Researcher: The target is a putative endonuclease containing a URI domain, from Bacteroidota: MAELVDLSADRQARFKLLTMITVYAISNLKTNYIYVGMTSNLKERINRHNSGRERTTKPYLPFELIFSEVCNDRKEGRIKEKYWKSGIGKEKLKALRDSTK

The starting nanobody, numbered sequentially along its chain, is: QLQLVESGGGLVQPGGSLRLSCEASGFTFSKSNMGWYRQAPGKQRELVAVILKIGITFYADSVKGRFTISRDNAKNTVYLQMNSLRPEDTAIYYCAKSTNLSFGGVDDEYNYWGKGTPVTVSS

Predicted structure:
Amino acid sequence: MAELVDLSADRQARFKLLTMITVYAISNLKTNYIYVGMTSNLKERINRHNSGRERTTKPYLPFELIFSEVCNDRKEGRIKEKYWKSGIGKEKLKALRDSTK
Amino acid sequence: QLQLVESGGGLVQPGGSLRLSCEASGFTFSKSNMGWYRQAPGKQRELVAVILKIGITFYADSVKGRFTISRDNAKNTVYLQMNSLRPEDTAIYYCAKSTNLSFGGVDDEYNYWGKGTPVTVSS
């Protein structure tokens, strides 16, 4: 019983870590293009964008990260991603990008 | 030469209010985004709020509706009005010149921090 409880708690903690999500925004250095996405591994995903391994964003490389937000799970991530992809969210992200130029 | 000097921290009871100030020098304040971070004992430093040079603001979910960031370009000063304070807001609060926003992440891209101003929320 104690071993099962310990293993169960450890597995729940590991499951939560595997399901944590980062919602992010990247901007190219040359235009007003902004891409919003979500990922479980931000550093790897940014590397894929900047190495041209993401078909959707490849025409607009290179990118810099301008915003990120860690979420507890994919459900929260989808909600935040939807907001930042919205017209209002994108306007705030453009203002953020433009203020750092 | 760049300097950020925070003030306004102290001991306050739950539900109370404090107003933090950060006076900046050594850079063009009006052209810079500014932010507040906090670090509780044993925890990583976390972003609390950012105000862009054009006045648009961003907040951590944990402080939305309770904290307000503002700036006065004539005084080279950024403020954090903290209302409805809770024990979990206890931390050292740091002013910073912001280059990007990372809420909940561990990545710290600021080159310069003030010494911080301690805030303790306790009965």

Modeller: Every structure and binding effect here is computed rather than measured.

Researcher: Does a binder mutant with T to K at position 57 and G to L at position 104 gain or lose affinity?

Modeller: It loses a great deal of predicted affinity. Originally, the backbone of T57 in CDR2 hydrogen-bonds to the target's K92, and G104 in CDR3 grazes the target's V70. The mutant cannot be placed reliably, and neither mutation can be singled out.

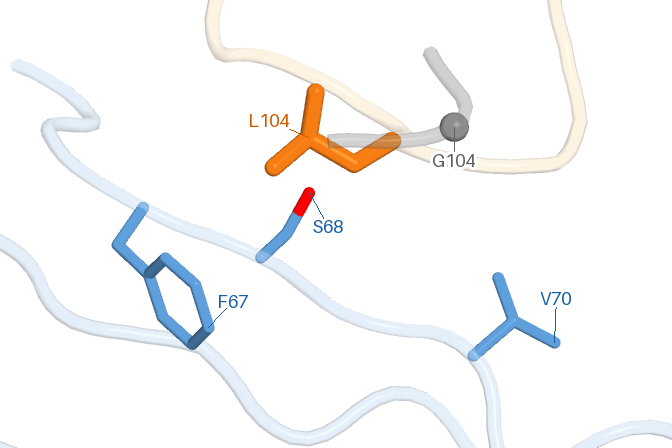
G to L at binder position 104, with the old side chain gray, the new one orange and target residues F67, S68 and V70 blue. In every panel, a dashed line is a polar contact in that particular model; the text goes by what most predictions agree on, which may be fewer bonds.

Researcher: True or false: L to T at position 52 with S to Q at position 102 loosens binding.

Modeller: True, modelled binding is far looser, with no dependable pose. L52 in CDR2 lies against the target's A95, L96 and S99, and S102 in CDR3 hydrogen-bonds to the target's S68. Smaller, polar threonine may cover that helical patch poorly.

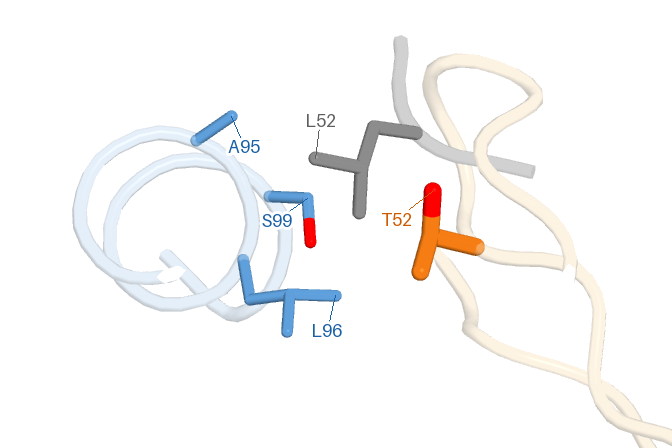
L to T at binder position 52, beside target A95, L96 and S99.

Researcher: Tell me whether L to M at position 52 with S to Y at position 102 affects binding.

Modeller: It seems to: predicted binding weakens sharply. Methionine keeps the hydrophobic character of L52 but lacks its branching, while tyrosine puts a ring where serine bonds to the target's S68. Their new contacts are uncertain.

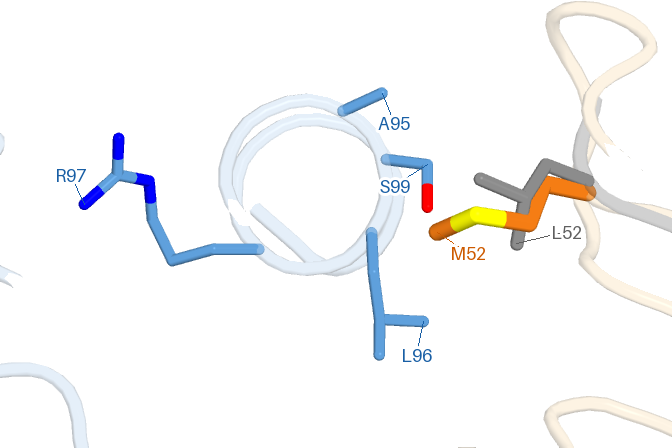
L to M at binder position 52, overlaid on the earlier pose near target A95, L96 and S99.

Researcher: K to S at position 53 with S to L at position 102: keep or toss?

Modeller: Toss; computed binding is much worse, and the placement is unclear. K53 in CDR2 rests on the target's S99 and hydrogen-bonds to its backbone. Serine may be too short for that, and leucine has no hydroxyl to offer the target's S68.

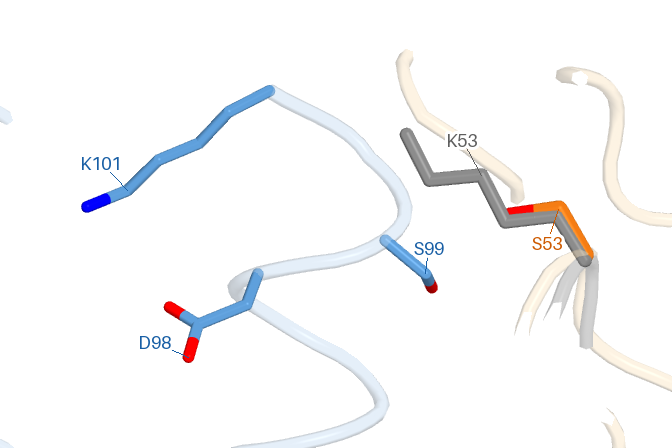
K to S at binder position 53, overlaid on the earlier pose near target D98, S99 and K101.

Researcher: How would binding shift with only S to Y at position 102?

Modeller: It is predicted to weaken greatly, so this mutation suffices to harm the starting design. Tyrosine replaces the serine bonded to the target's S68, but without a trustworthy pose, a lost bond cannot be distinguished from a poor fit.

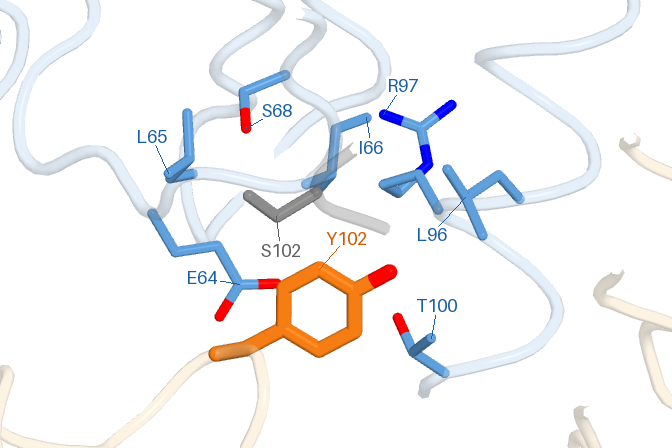
S to Y at binder position 102, overlaid on the earlier pose near target L65, I66 and S68.

Researcher: Does L to R at position 52 with L to Y at position 101 make the association less stable?

Modeller: Yes, the modelled association is far less stable and has no settled geometry. L101 in CDR3 contacts the target's F67 and L96 and pairs backbones with its S68. L52 also meets that L96, so charge or added bulk may suit this greasy patch badly.

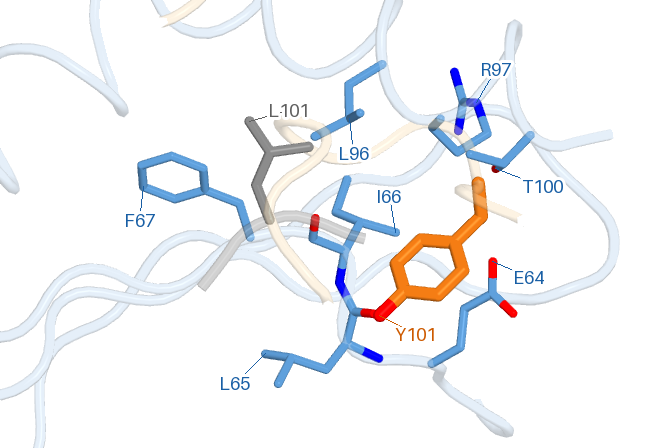
L to Y at binder position 101, overlaid on the earlier pose near target I66, F67 and L96.

Researcher: Does T to R at position 99 gain or lose affinity relative to the starting design?

Modeller: It gains a great deal of predicted affinity and becomes the current lead. Threonine and arginine at this CDR3 position both just brush the target's T100, and the binder's K53 loses its hydrogen bond to the target's S99 backbone. The contacts don't explain the gain.

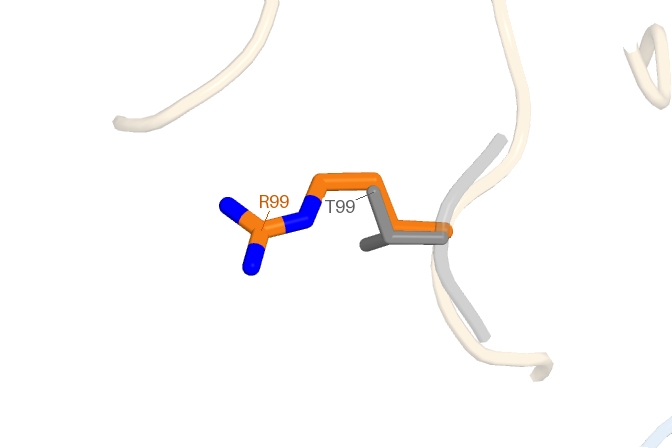
T to R at binder position 99, with no target residue close enough to draw.

Researcher: True or false: adding S to F at position 102 and Y to N at position 110 loosens binding.

Modeller: False; predicted binding is tighter, and both mutations join R99 in the current lead. F102 trades serine's hydrogen bond to the target's S68 for packing against its L65 and F67, plausible partners for a nonpolar ring. Position 110 makes no lasting contact either way. The binder's N100 also gains a hydrogen bond to target E64, while its F58 leaves target L96. Neither mutation earns the credit alone.

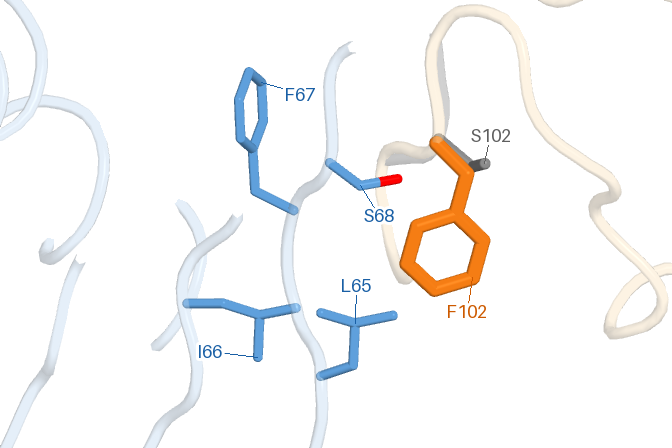
S to F at binder position 102, beside target L65, F67 and S68.

Researcher: Tell me whether L to F at position 52 with I to L at position 54 affects binding.

Modeller: It seems to: computed binding falls steeply, leaving no credible pose. In the current lead, L52 sits on the target's A95 and L96, and I54 skims that alanine. Both replacements are hydrophobic, which suggests that shape matters here.

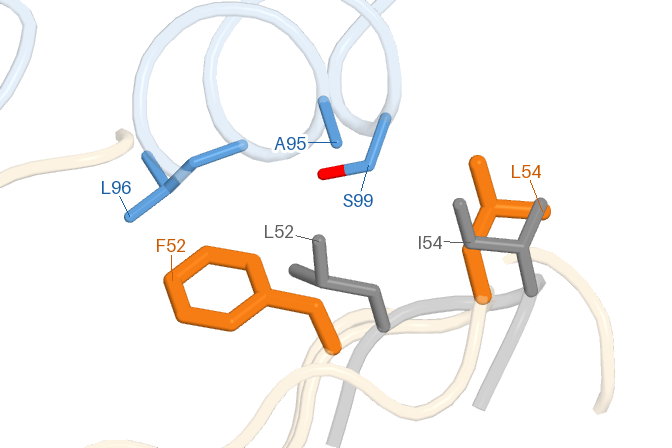
L to F at binder position 52 and I to L at position 54, beside target A95, L96 and S99.

Researcher: N to I at position 100: keep or toss?

Modeller: Either; predicted binding is about the same, so the current lead stays. N100 hydrogen-bonds to the target's E64 and leans on its I66, whereas isoleucine keeps only the I66 contact. A better hydrophobic match may offset the lost bond.

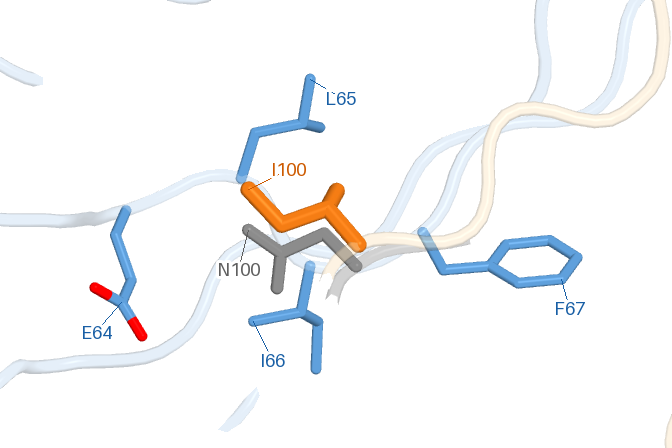
N to I at binder position 100, beside target E64, L65 and I66.

Researcher: How would binding shift with N to T at position 33 and N to M at position 100?

Modeller: It is expected to weaken greatly. N33 in CDR1 hydrogen-bonds to the target's S99, which threonine scarcely reaches. M100 rests against the target's E64, without asparagine's hydrogen bond there or its contact with target I66. The binder's L52 regains contact with target S99, but the losses seem to outweigh that.

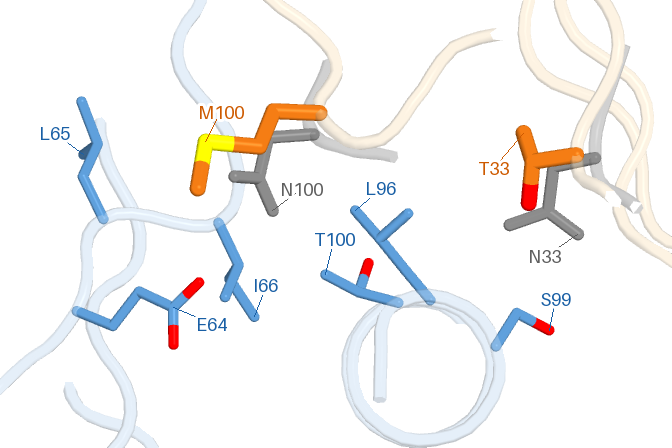
N to M at binder position 100 and N to T at position 33, with target E64, I66 and S99.

Researcher: Does N to S at position 100 with L to N at position 101 destabilize the association?

Modeller: Yes, severely in the prediction, and no clear arrangement emerges. In the current lead, L101 pairs backbones with the target's I66 and S68 and nestles against its F67 and L96. Polar asparagine probably suits those last two poorly, and serine may not replace the contacts of N100 with target E64 and I66.

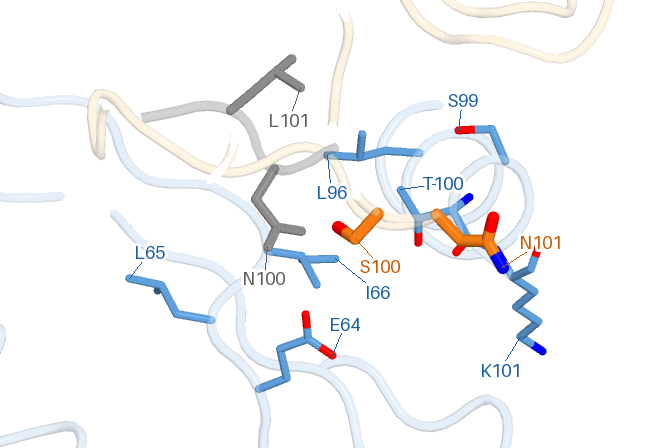
L to N at binder position 101 and N to S at position 100, overlaid on the earlier pose near target E64, I66 and L96.

Researcher: Does L to Y at position 101 with G to F at position 104 gain or lose affinity?

Modeller: It loses heavily in computed affinity. Y101 meets the target's E64, I66, L96 and T100, hydrogen-bonding to the last, but loses leucine's backbone pairing. Where glycine only grazes target V70, F104 contacts target F67 and E69 and pairs backbones with target S68 and V70. The binder's F58 regains target L96, but its N100 loses target E64 and I66, and its F102 loses target L65. CDR3 appears to shift along the strand.

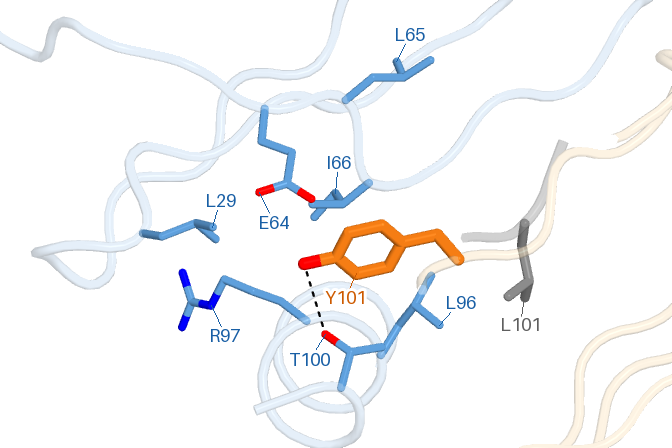
L to Y at binder position 101, with the old binder overlaid on the new pose near target E64, I66, L96 and T100.

Researcher: True or false: L to Y at position 52 with G to Y at position 104 loosens binding.

Modeller: True, predicted binding is far looser. One ring replaces the leucine on the target's A95 and L96, and another the flexible glycine near its V70. Crowding is plausible, though the pose is too uncertain to show it.

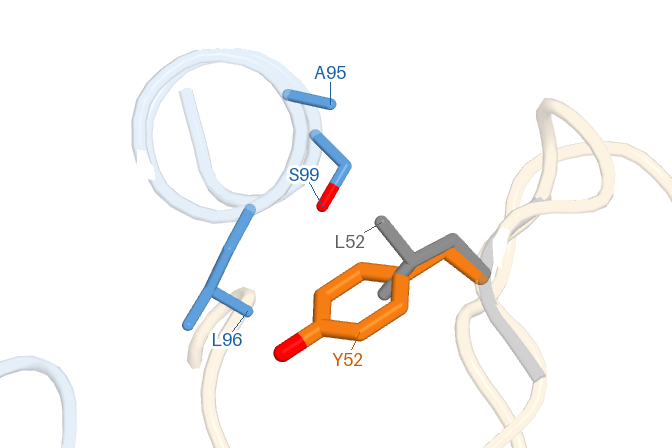
L to Y at binder position 52, overlaid on the earlier pose near target A95, L96 and S99.

Researcher: Tell me whether L to W at position 101 with F to S at position 103 affects binding.

Modeller: It seems to: modelled binding drops drastically, with the placement unresolved. F103 covers the target's F67 and E69 and pairs backbones with its S68 and V70. Serine removes that ring, while tryptophan may overfill leucine's space against target F67 and L96.

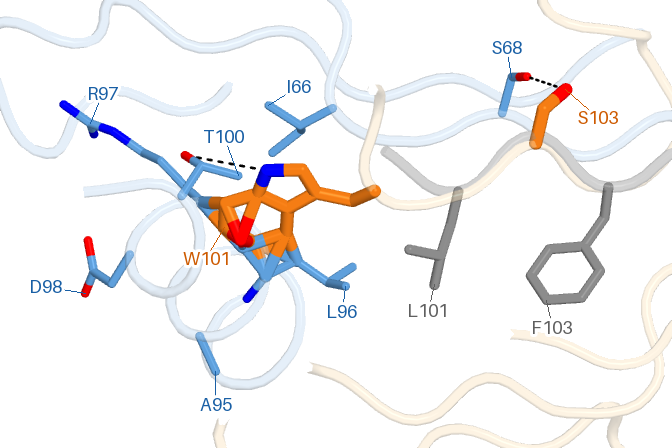
L to W at binder position 101 and F to S at position 103, with target I66, S68 and L96.

Researcher: T to I at position 57 with F to M at position 102: keep or toss?

Modeller: Toss; predicted binding is far worse. Isoleucine could in principle keep the backbone bond to the target's K92, and methionine could take over phenylalanine's packing on target L65 and F67. With no reliable structure, the cause stays open.

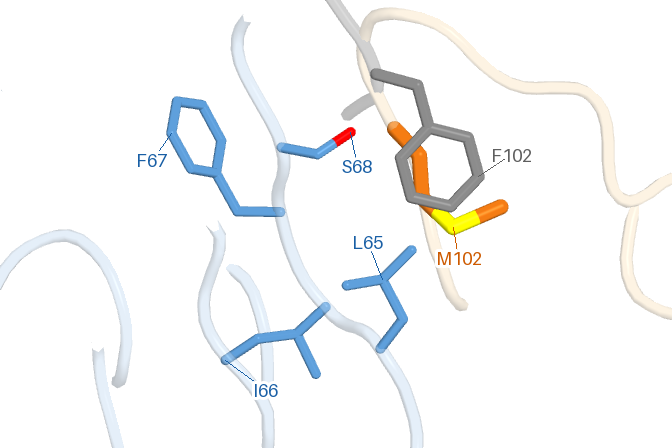
F to M at binder position 102, beside target L65, I66 and F67.

Researcher: How would binding shift with F to P at position 58?

Modeller: It is expected to weaken sharply, without a convincing pose. F58 in CDR2 spans the target's F67, W84 and K92. Proline removes the aromatic surface and constrains the backbone, and either effect could be responsible.

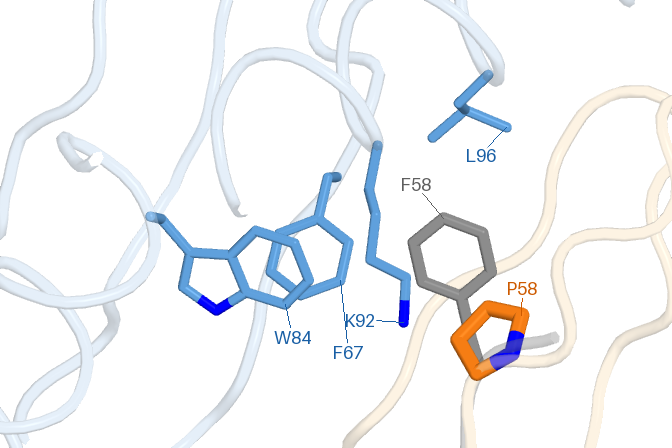
F to P at binder position 58, overlaid on the earlier pose near target F67, W84 and K92.

Researcher: Does I to V at position 54 with N to I at position 100 make the association less stable?

Modeller: No, it is predicted to be more stable, and this mutant becomes the current lead. V54 gives up isoleucine's faint touch on the target's A95. I100 loses the bond to target E64 but lies against both target L65 and I66. Since I100 alone changes little, valine seems to contribute, perhaps by letting the binder settle differently.

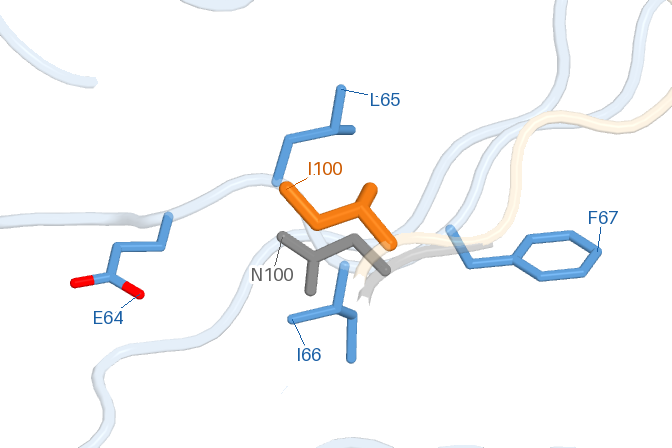
N to I at binder position 100, with target E64, L65, I66 and F67.

Researcher: Which design ranks best overall?

Modeller: The one carrying V54, R99, I100, F102 and N110, which has a confidently modelled interface and far better predicted binding than the start: QLQLVESGGGLVQPGGSLRLSCEASGFTFSKSNMGWYRQAPGKQRELVAVILKVGITFYADSVKGRFTISRDNAKNTVYLQMNSLRPEDTAIYYCAKSRILFFGGVDDENNYWGKGTPVTVSS

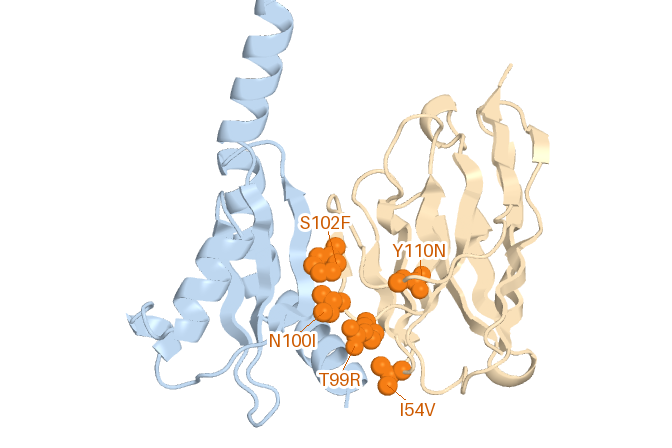
The final complex, with the target pale blue, the binder pale orange and side chains that differ from the start as orange spheres.

Researcher: What does this target want from a binder?

Modeller: The predictions favor a CDR3 whose backbone pairs with the target's strand at I66, S68 and V70, through binder positions 101 and 103. Nonpolar I100, L101, F102 and F103 then cover the target's L65, I66, F67 and L96. Arginine at binder position 99 is strongly favored, for unexplained reasons.

Against the helices, they favor leucine at 52 on target A95 and L96, and an aromatic ring at 58 on target W84 and K92. The binder's N33 and K53 supply hydrogen bonds to target S99, its I56 and T57 hold target K92, and its D61 forms a salt bridge with target K80. Position 54 can be a smaller valine.

They disfavor proline at 58 and, at least in the starting design, tyrosine at 102. Every mutant replacing the binder's L52 or L101 also fares far worse. Each carries a second mutation, but the predictions favor keeping both leucines over bulkier or more polar side chains.